The starting design was an antibody Fv that sat across a highly charged, mostly helical face of its target, an MTH1187 family thiamine-binding protein from the TACK group. All structures, and all gains or losses in binding, were computed rather than measured.

Target sequence: MTVVADLSIMPVGEGTSLSKYVKRAVEELKRFGLKVDVGAMSTSVEAETTEEIFKAFEKAKEALFEMGAKRVYMVIKIDERRDKPISIESKKSAVLK

Starting design: VH: QVQLLESGAELARPGASVKLSCKASGYDFTNTLMQWVRQRPGQGLEWIGAIDIYNRNKRYSQKFKGKATLTADTSSSTASMQLSSLASEDSAVYYCARLFYSKSYWGQGTSVTVSS VL: DIQMTQSPSSLSASLGGKVTITCKANQDIRQDIAWYQHKPGKGPRLLIYYASKLRSGISSRFSGSGSGRDYSFSISNLEPEDAATYYCLQLYREPFTFGGGTKLEIK

Here is the predicted structure of the unmutated complex.
Amino acid sequence: MTVVADLSIMPVGEGTSLSKYVKRAVEELKRFGLKVDVGAMSTSVEAETTEEIFKAFEKAKEALFEMGAKRVYMVIKIDERRDKPISIESKKSAVLK
Amino acid sequence: QVQLLESGAELARPGASVKLSCKASGYDFTNTLMQWVRQRPGQGLEWIGAIDIYNRNKRYSQKFKGKATLTADTSSSTASMQLSSLASEDSAVYYCARLFYSKSYWGQGTSVTVSS
Amino acid sequence: DIQMTQSPSSLSASLGGKVTITCKANQDIRQDIAWYQHKPGKGPRLLIYYASKLRSGISSRFSGSGSGRDYSFSISNLEPEDAATYYCLQLYREPFTFGGGTKLEIK
Repeated sequence: MTVVADLSIMPVGEGTSLSKYVKRAVEELKRFGLKVDVGAMSTSVEAETTEEIFKAFEKAKEALFEMGAKRVYMVIKIDERRDKPISIESKKSAVLK
Repeated sequence: QVQLLESGAELARPGASVKLSCKASGYDFTNTLMQWVRQRPGQGLEWIGAIDIYNRNKRYSQKFKGKATLTADTSSSTASMQLSSLASEDSAVYYCARLFYSKSYWGQGTSVTVSS
Repeated sequence: DIQMTQSPSSLSASLGGKVTITCKANQDIRQDIAWYQHKPGKGPRLLIYYASKLRSGISSRFSGSGSGRDYSFSISNLEPEDAATYYCLQLYREPFTFGGGTKLEIK
């Protein structure tokens, strides 16, 4: 069983150049050992459990505060299947065929 | 199986540079971090820094800024660390590692000896 | 930087016994601590992660506990292969930092 999730994360009040914050968030997700796919609007990840997702996203959020952010906004989507394996790649393939 | 294979022992003179390599296999090298750790003789373990293999972003412990330079080559699945301006205190065993929430993988260590 | 104070620096124990090693952080690390076994000529081996979770394939003779700044690691029913140096590692904030290590000898 695999969980696929999306994270859109940004600091509020840090101006318009946000790439350094997104880079750091992605690094935290990779440190958790999650497979990561950086998209145009969000970052997708794969995990074995939703617990892993929440811990990784919490670490990503905390990293932005460490960088000096005073307010962080997150949008999270989670898809868990218990009847079949799911992956970032299988979800992409299903849409492109 | 995940495997990290480090380059062989290095002997160097003070002031020289060496480049240590870490060849990865058994996983998708491109979307990961590689971390480096050293152990000086009779001392504990020290974290040196990390490189994001995909975007090449690098983070170093303050102690190693200017000493260590991290690079990666995706075509050979190899991460490298260059140590510059070597001195006797740089003599140590150097490890590449993948340090995760619930897993870790380590190379076997590369011994660097700086003759003084 | 987060400082990890590991105690004791060395210890001797008998086969079949139990030992406990501690690490104290200078700030709350929210259980983001791992315990490693290190033997000469090999890379460190992960035993415990997230303070108390046993890595898959590792003997349940190893255990960990703690929260906040104070963490413990124990080995029960000591076996000869447990002779090694043990380290805690905090993964809460960069730079990641190890405890000073504990050399365990089995008598």

Binder residues are marked HC (heavy chain) or LC (light chain), and unmarked residues belong to the target. Numbering runs sequentially along each chain and follows no antibody scheme.

The HC covered the helix running from Lys23 to Phe32. HC Asp52 formed a salt bridge with Lys30, HC Leu33 lay against Lys30 and Arg31, and HC Phe100 and HC Tyr101 rested on Phe32. The LC met a second helix, pairing LC Asp32 with Lys59, LC Arg30 with Glu62 and LC Arg93 with Glu66, while LC Glu94 reached back to Arg31.

## Mutant 1

Introducing HC p.Asn57Asp + LC p.Phe96Leu left predicted affinity about unchanged, and the starting design remained the baseline. In CDR-H2, HC Asp57 exchanged a hydrogen bond to Glu27 for a salt bridge with Lys23, as suits an acid. In CDR-L3, the smaller leucine lost the ring's contact with Arg31. Gain and loss may have cancelled.

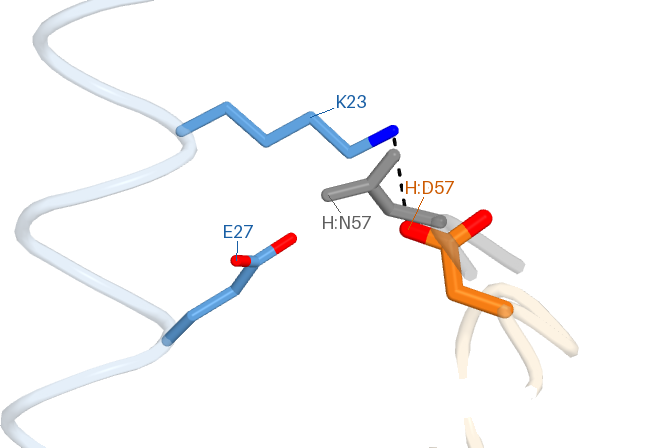
HC p.Asn57Asp is shown with Lys23 and Glu27, the old side chain in gray, the new in orange and target residues in blue. Only one of the repeated predictions is pictured each time, with dashes for its possible hydrogen bonds; the text counts only contacts that most of the models share.

## Mutant 2

With HC p.Asn31Tyr + HC p.Asp52Glu + HC p.Leu99Gln + LC p.Arg93Tyr in place, the binder was predicted to fall far below the baseline. It could not be placed reliably, so its new contacts were unknown. HC Asn31 and HC Leu99 had only grazed the target, whereas HC Asp52 and LC Arg93 had paired with Lys30 and Glu66. Disturbing those salt bridges was a plausible cause.

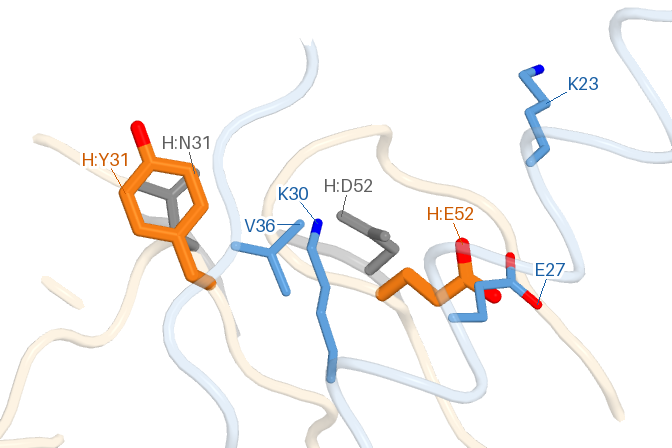
HC p.Asp52Glu + HC p.Asn31Tyr are overlaid on the earlier pose, with Lys23, Glu27, Lys30 and Val36.

## Mutant 3

Given HC p.Tyr54Lys + LC p.Leu91Asn, binding was expected to improve, and this mutant became the baseline. The substituted residues did not explain the gain: HC position 54 still only brushed Lys30, and LC position 91 lost its backbone hydrogen bond to Lys59. The benefit may have been indirect, since HC Leu33 now met Glu27 and HC Tyr101 formed a main-chain hydrogen bond with Arg31.

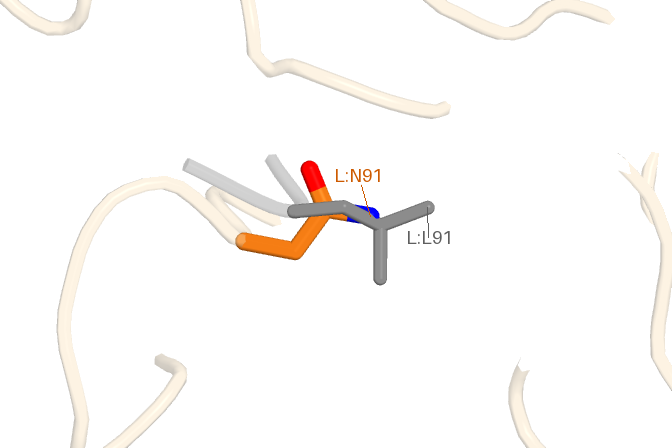
LC p.Leu91Asn is shown with no target residue close enough to draw.

## Mutant 4

When HC p.Gln35Met + HC p.Tyr101Lys + LC p.Asp32Gly + LC p.Tyr50Phe were introduced, modelled binding weakened greatly, and no dependable pose emerged. In the baseline, HC Tyr101 of CDR-H3 hydrogen-bonded to Glu28 and nestled among Arg31, Phe32 and Lys59. A lysine there would bring positive charge toward Lys59 just as its partner, LC Asp32, was removed. The other substitutions, near Arg31 and Lys55, could also have contributed.

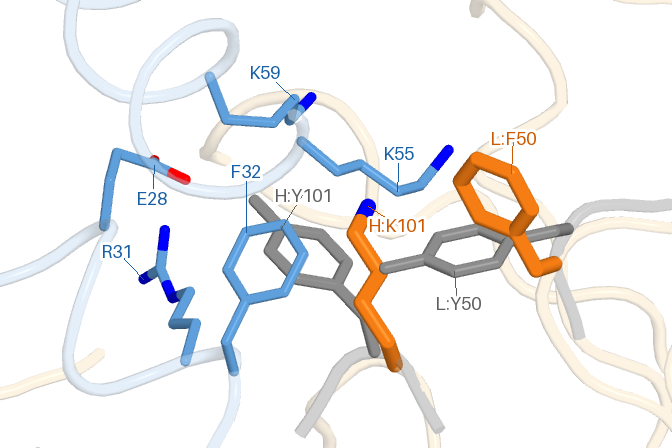
HC p.Tyr101Lys + LC p.Tyr50Phe are overlaid on the earlier pose, with Glu28, Arg31, Phe32, Lys55 and Lys59.

## Mutant 5

Introducing HC p.Asn31Ala + HC p.Leu99Ile made little difference to predicted affinity, so neither was kept. Alanine could not maintain the hydrogen bond from HC Asn31 to the Val36 backbone, and isoleucine, like leucine, scarcely reached Arg31. Elsewhere, LC Arg30 gained a salt bridge with Glu58 and HC Leu33 left Lys30. Both substituted positions seemed peripheral.

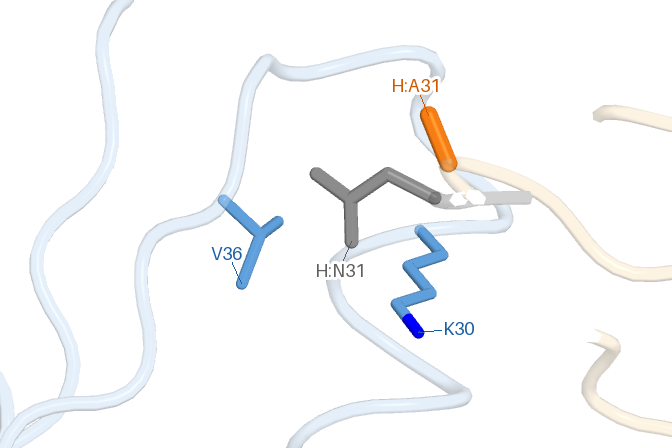
HC p.Asn31Ala is shown with Lys30 and Val36.

## Mutant 6

With HC p.Arg59Phe + HC p.Phe100Ile in place, the binder was predicted to underperform the baseline. HC Phe59 leaned on Arg31 and removed a positive charge near Arg24 and Arg31, but gave up a salt bridge with Glu27. HC Ile100 touched only Gly33, where the ring had also covered Lys30 and Arg31. These losses apparently outweighed a new pairing of HC Lys103 with Glu48.

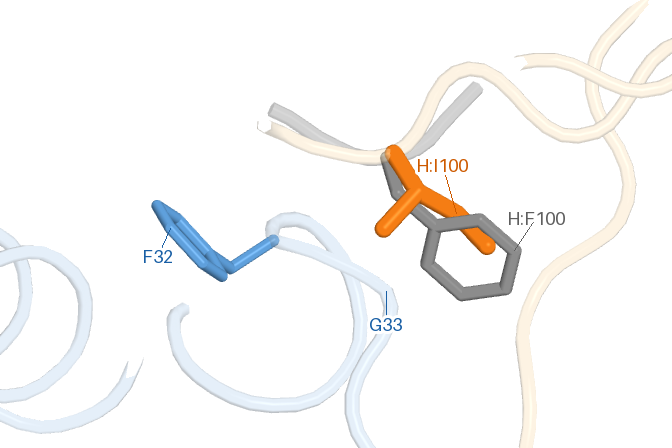
HC p.Phe100Ile is shown with Phe32 and Gly33, the old binder overlaid on the new pose.

## Mutant 7

Given LC p.Arg93Tyr + LC p.Glu94Leu, expected binding was sharply diminished, and the binder's position became uncertain. These CDR-L3 neighbours had formed salt bridges to different helices, LC Arg93 with Glu66 and LC Glu94 with Arg31. Uncharged replacements could supply neither, although the cost of each was not separated.

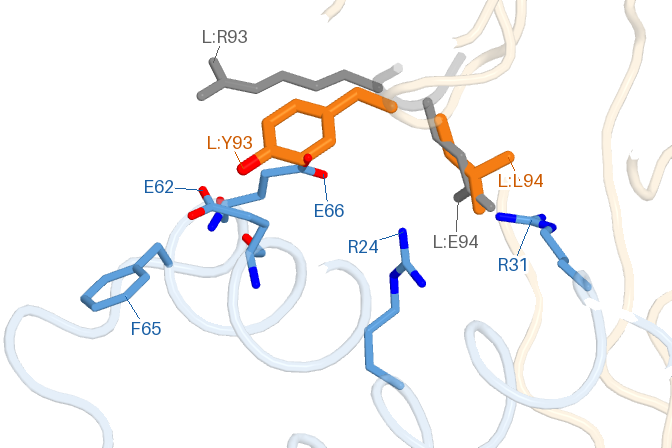
LC p.Arg93Tyr + LC p.Glu94Leu are overlaid on the earlier pose, with Arg24, Arg31, Glu62, Phe65 and Glu66.

## Mutant 8

When HC p.Asn31Gln + LC p.Tyr92Asn were introduced, modelled binding improved, and both entered the baseline. LC Tyr92 had only skimmed Lys59 and Glu66, whereas LC Asn92 made a backbone hydrogen bond to Lys59. That may have helped, but HC position 31 lost its bond to Val36 and LC Arg93 its salt bridge with Glu66, so the contacts explained the gain only partly.

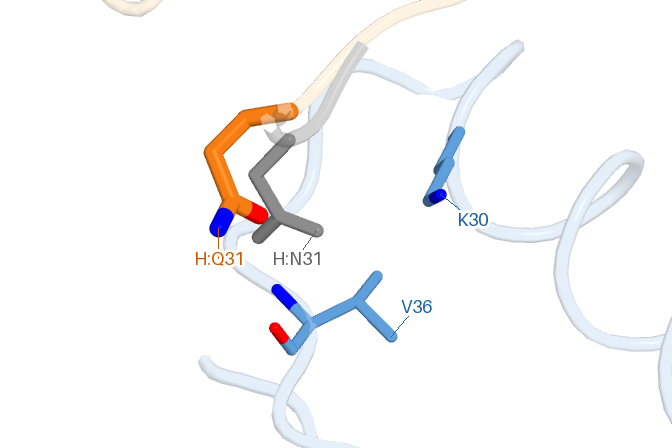
HC p.Asn31Gln is shown with Lys30 and Val36.

## Mutant 9

Introducing HC p.Asp52Met + HC p.Phe100Gly greatly decreased predicted affinity. Methionine still lay against Glu27 and Lys30 but could not pair with the lysine's charge. Glycine removed the ring that had covered Arg31 and Gly33, and the adjacent HC Tyr101 lost its main-chain bond to Arg31. A new salt bridge from LC Lys53 to Glu51 seemed too little compensation.

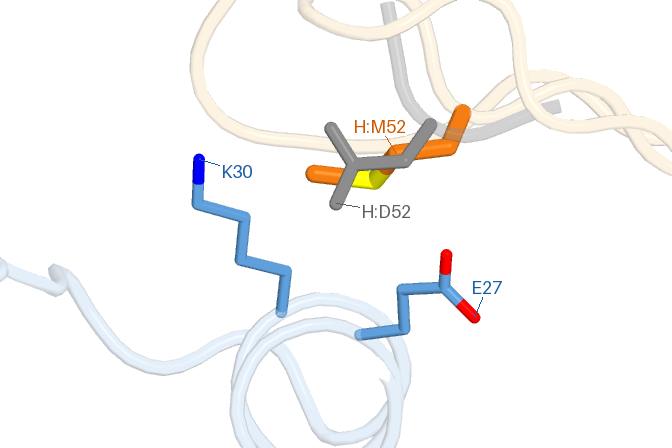
HC p.Asp52Met is shown with Glu27 and Lys30.

## Mutant 10

With HC p.Leu33Asp + LC p.Glu94Asp in place, the binder was predicted to trail the baseline by a wide margin and had no reliable pose. HC Leu33 of CDR-H1 had rested on Glu27 and Arg31, so an aspartate there risked repulsion from Glu27. Shortening LC Glu94 preserved its charge but may have strained its salt bridges with Arg24 and Arg31.

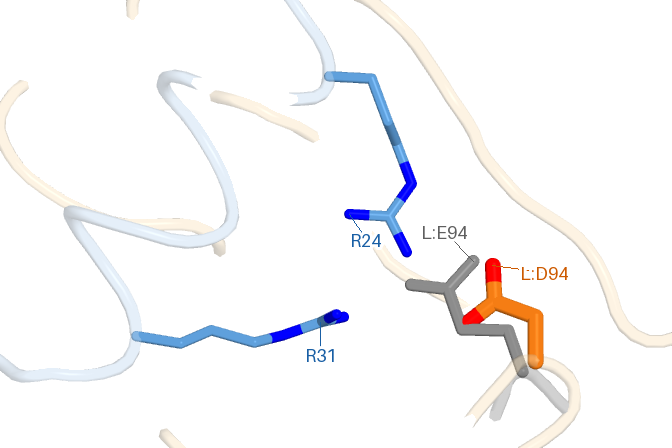
LC p.Glu94Asp is overlaid on the earlier pose, with Arg24 and Arg31.

## Mutant 11

Given HC p.Leu33Asp + HC p.Lys54Phe, binding was expected to be much weaker. HC Asp33 formed a salt bridge with Arg31 but left Glu27, and HC Phe54 lacked even the lysine's slight contact with Lys30. Meanwhile, HC Asp52 lost its hold on Glu27 and Lys30. Adding an acid to an already acidic cluster may have cost more than the new salt bridge returned.

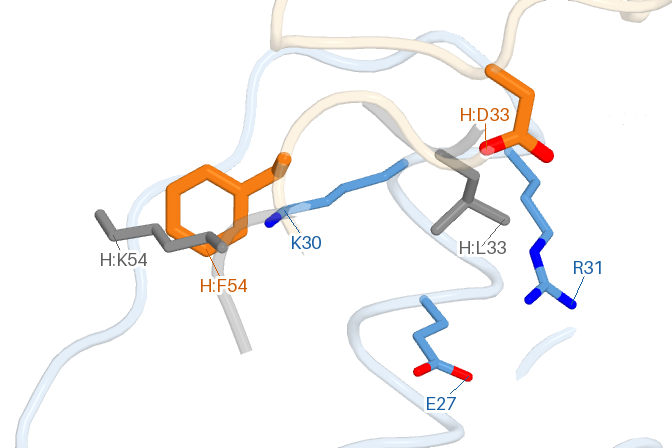
HC p.Leu33Asp + HC p.Lys54Phe are shown with Glu27, Lys30 and Arg31.

## Mutant 12

When HC p.Tyr101Leu + LC p.Arg93Gln were introduced, modelled binding fell steeply, leaving no trustworthy structure of the complex. Leucine lacked both the hydroxyl suited to Glu28 and the broad ring that had lain against Arg31, Phe32 and Lys59. Glutamine also removed a positive charge beside Glu66, so either substitution could have mattered.

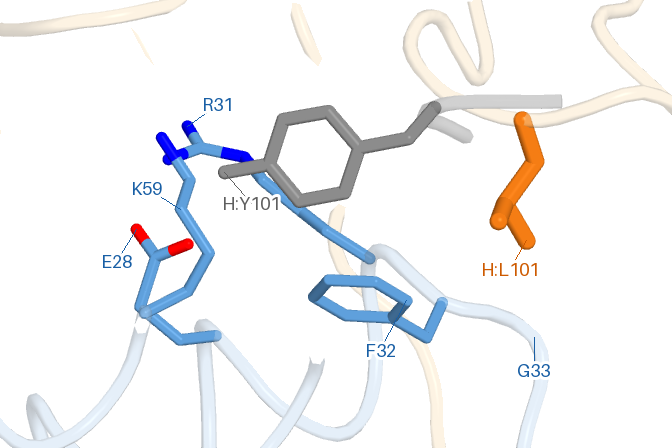
HC p.Tyr101Leu is overlaid on the earlier pose, with Glu28, Arg31, Phe32, Gly33 and Lys59.

## Mutant 13

Introducing HC p.Tyr101Phe + LC p.Arg93Lys sharply lowered predicted affinity, although both were conservative. HC Phe101 lay against Phe32 and Lys55 but lost the hydrogen bonds to Glu28 and Arg31, suggesting that the hydroxyl had helped position the ring in this baseline. LC Lys93 kept the arginine's charge yet hardly reached Glu66.

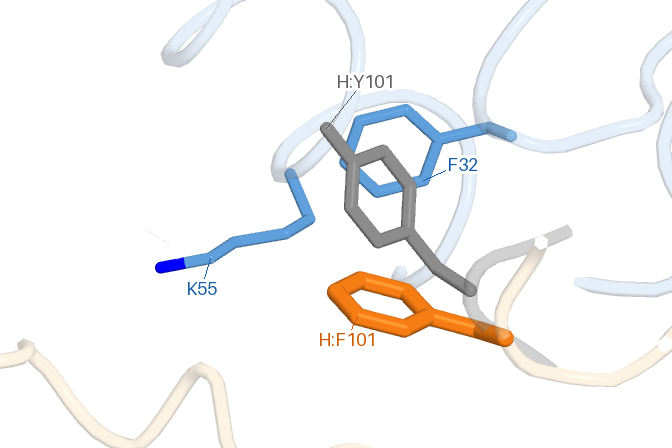
HC p.Tyr101Phe is shown with Phe32 and Lys55, the old binder overlaid on the new pose.

## Mutant 14

With HC p.Asp52Asn + HC p.Phe100Leu in place, the binder was predicted to bind less well than the baseline. HC Asn52 replaced a like-charge encounter with Glu27 by a hydrogen bond, but forfeited the Lys30 salt bridge, and HC Asn57 lost its own bond to Glu27. HC Leu100 kept contact with Arg31 but not Gly33. Relieving the repulsion apparently did not repay these losses.

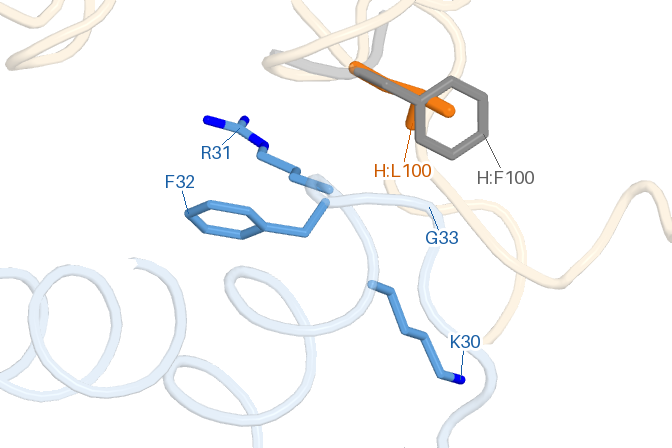
HC p.Phe100Leu is shown with Lys30, Arg31, Phe32 and Gly33.

## Mutant 15

Given HC p.Thr30Asp + HC p.Arg59His + LC p.Arg30Tyr + LC p.Asn91Thr, expected binding was greatly diminished, and the pose was unresolved. HC Arg59 and LC Arg30 had paired with Glu27 and Glu62, so replacing them probably weakened attraction to both helices. LC Asn91, which by now had a backbone hydrogen bond to Lys59, and the marginal HC Thr30 could not be ruled out.

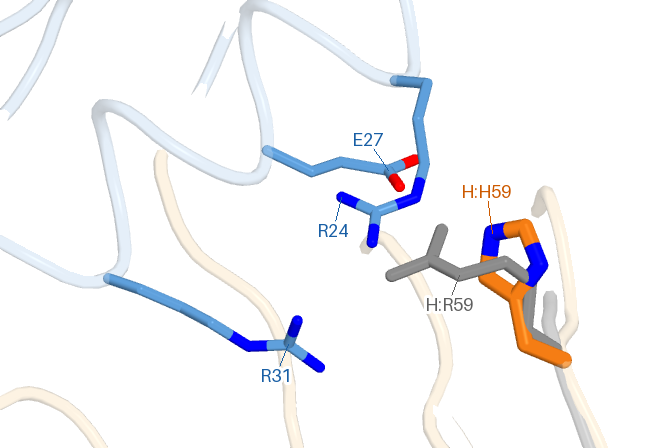
HC p.Arg59His is overlaid on the earlier pose, with Arg24, Glu27 and Arg31.

## Mutant 16

When HC p.Gln31Trp + HC p.Asn55Glu + HC p.Phe100Trp + HC p.Tyr101Arg were introduced, modelled binding weakened severely and the binder shifted. HC Arg101 lost the tyrosine's hydrogen bonds and set a positive charge beside Lys59. HC Trp100 bonded to the Gly33 backbone but left Arg31, HC Glu55 lost contact with Lys23, and HC Trp31 merely skirted Leu34 through Asp37. Added bulk and repulsion may together have displaced the binder.

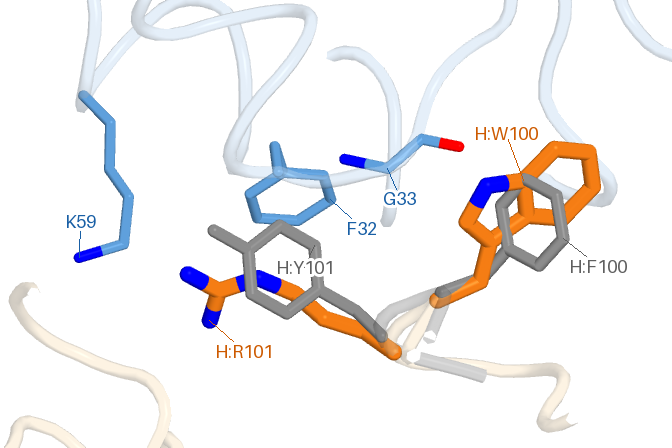
HC p.Tyr101Arg + HC p.Phe100Trp are shown with Phe32, Gly33 and Lys59, the old binder overlaid on the new pose.

## Mutant 17

Introducing HC p.Asp52Met + HC p.Lys54Phe + HC p.Phe100Gly + HC p.Ser102Lys increased predicted affinity, and this mutant became the baseline. HC Phe54 spread over Val26, Glu27 and Lys30, where lysine had made only glancing contact. HC Lys102 formed salt bridges with Glu48 and Glu52, which serine had not reached. HC Met52 stayed against Glu27 without the Lys30 salt bridge, and HC Gly100 made little contact.

Mutant 9 had carried the same methionine and glycine on the same baseline and fared far worse, so HC Phe54 and HC Lys102, taken together, made the difference. Since HC Phe54 had found no steady contact in mutant 11, its fit probably depended on its neighbours, acidic there and nonpolar here.

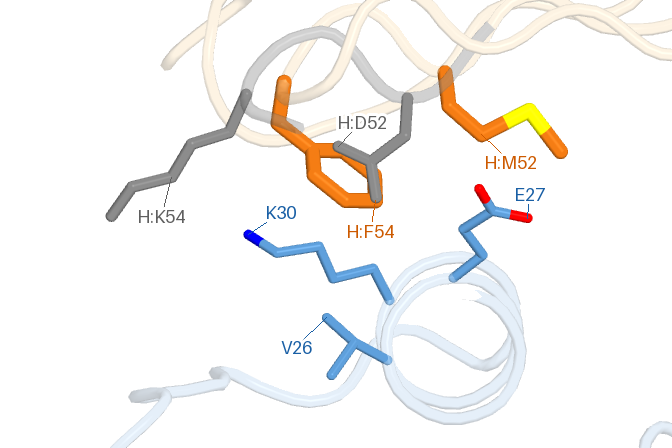
HC p.Asp52Met + HC p.Lys54Phe are shown with Val26, Glu27 and Lys30.

## Mutant 18

With HC p.Ala50Gly + HC p.Asn57Arg in place, the binder was predicted to fall far short of the baseline. HC Asn57 had touched Lys23 and hydrogen-bonded to Glu27. Arginine made a salt bridge with Glu27 but also approached Arg24 and Arg31, where repulsion may have outweighed it. Glycine removed a faint contact with Arg31 and may have loosened CDR-H2.

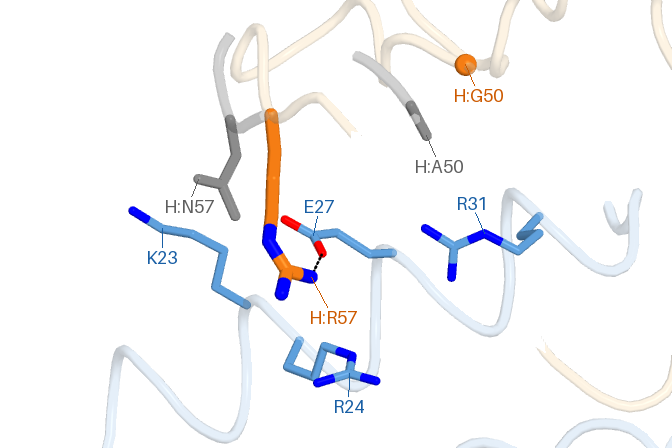
HC p.Asn57Arg + HC p.Ala50Gly are shown with Lys23, Arg24, Glu27 and Arg31.

## The final design

The best design was mutant 17, which also carried HC p.Asn31Gln + LC p.Leu91Asn + LC p.Tyr92Asn from earlier baselines. Its interface was modelled with confidence, and it was predicted to bind far better than the starting design.

Final sequence: VH: QVQLLESGAELARPGASVKLSCKASGYDFTQTLMQWVRQRPGQGLEWIGAIMIFNRNKRYSQKFKGKATLTADTSSSTASMQLSSLASEDSAVYYCARLGYKKSYWGQGTSVTVSS VL: DIQMTQSPSSLSASLGGKVTITCKANQDIRQDIAWYQHKPGKGPRLLIYYASKLRSGISSRFSGSGSGRDYSFSISNLEPEDAATYYCLQNNREPFTFGGGTKLEIK

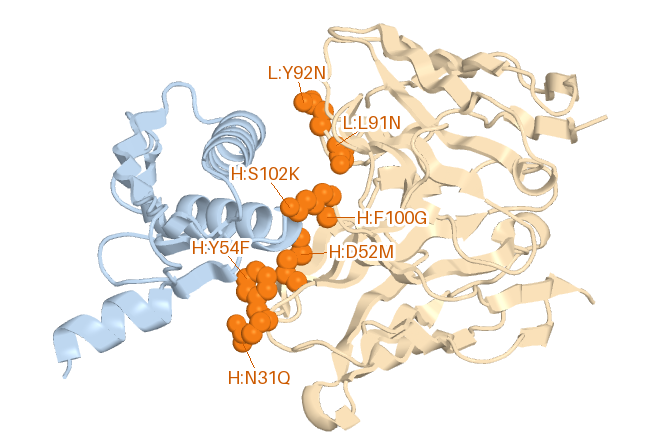
The final complex is shown with the target pale blue, the binder pale orange and side chains that differ from the start as orange spheres.

The predictions favored matching charges along the second helix and the nearby loop: LC Arg30 for Glu58 and Glu62, LC Asp32 for Lys59, LC Lys53 for Glu51, and HC Lys102 for Glu48 and Glu52, with LC Arg93 lying against Glu66. On the first helix, where opposite charges sat close together, they favored nonpolar packing from HC Leu33, HC Met52 and HC Phe54, and neutral amides at HC positions 31, 55 and 57 to hydrogen-bond with Lys30 and Glu27. Long charged side chains completed that surface, HC Arg59 pairing with Glu27 and Glu28, and LC Glu94 with Arg31. Between the helices they favored HC Tyr101 against Phe32 and Lys55.

Every mutant that replaced HC Tyr101, LC Arg93 or LC Glu94 fared far worse, though none was replaced alone. With the same caveat, the predictions disfavored an acid at HC position 33 and an arginine at HC position 57. They favored giving up HC Asp52 and HC Phe100 only when an aromatic ring at HC position 54 and a lysine at HC position 102 came with the change.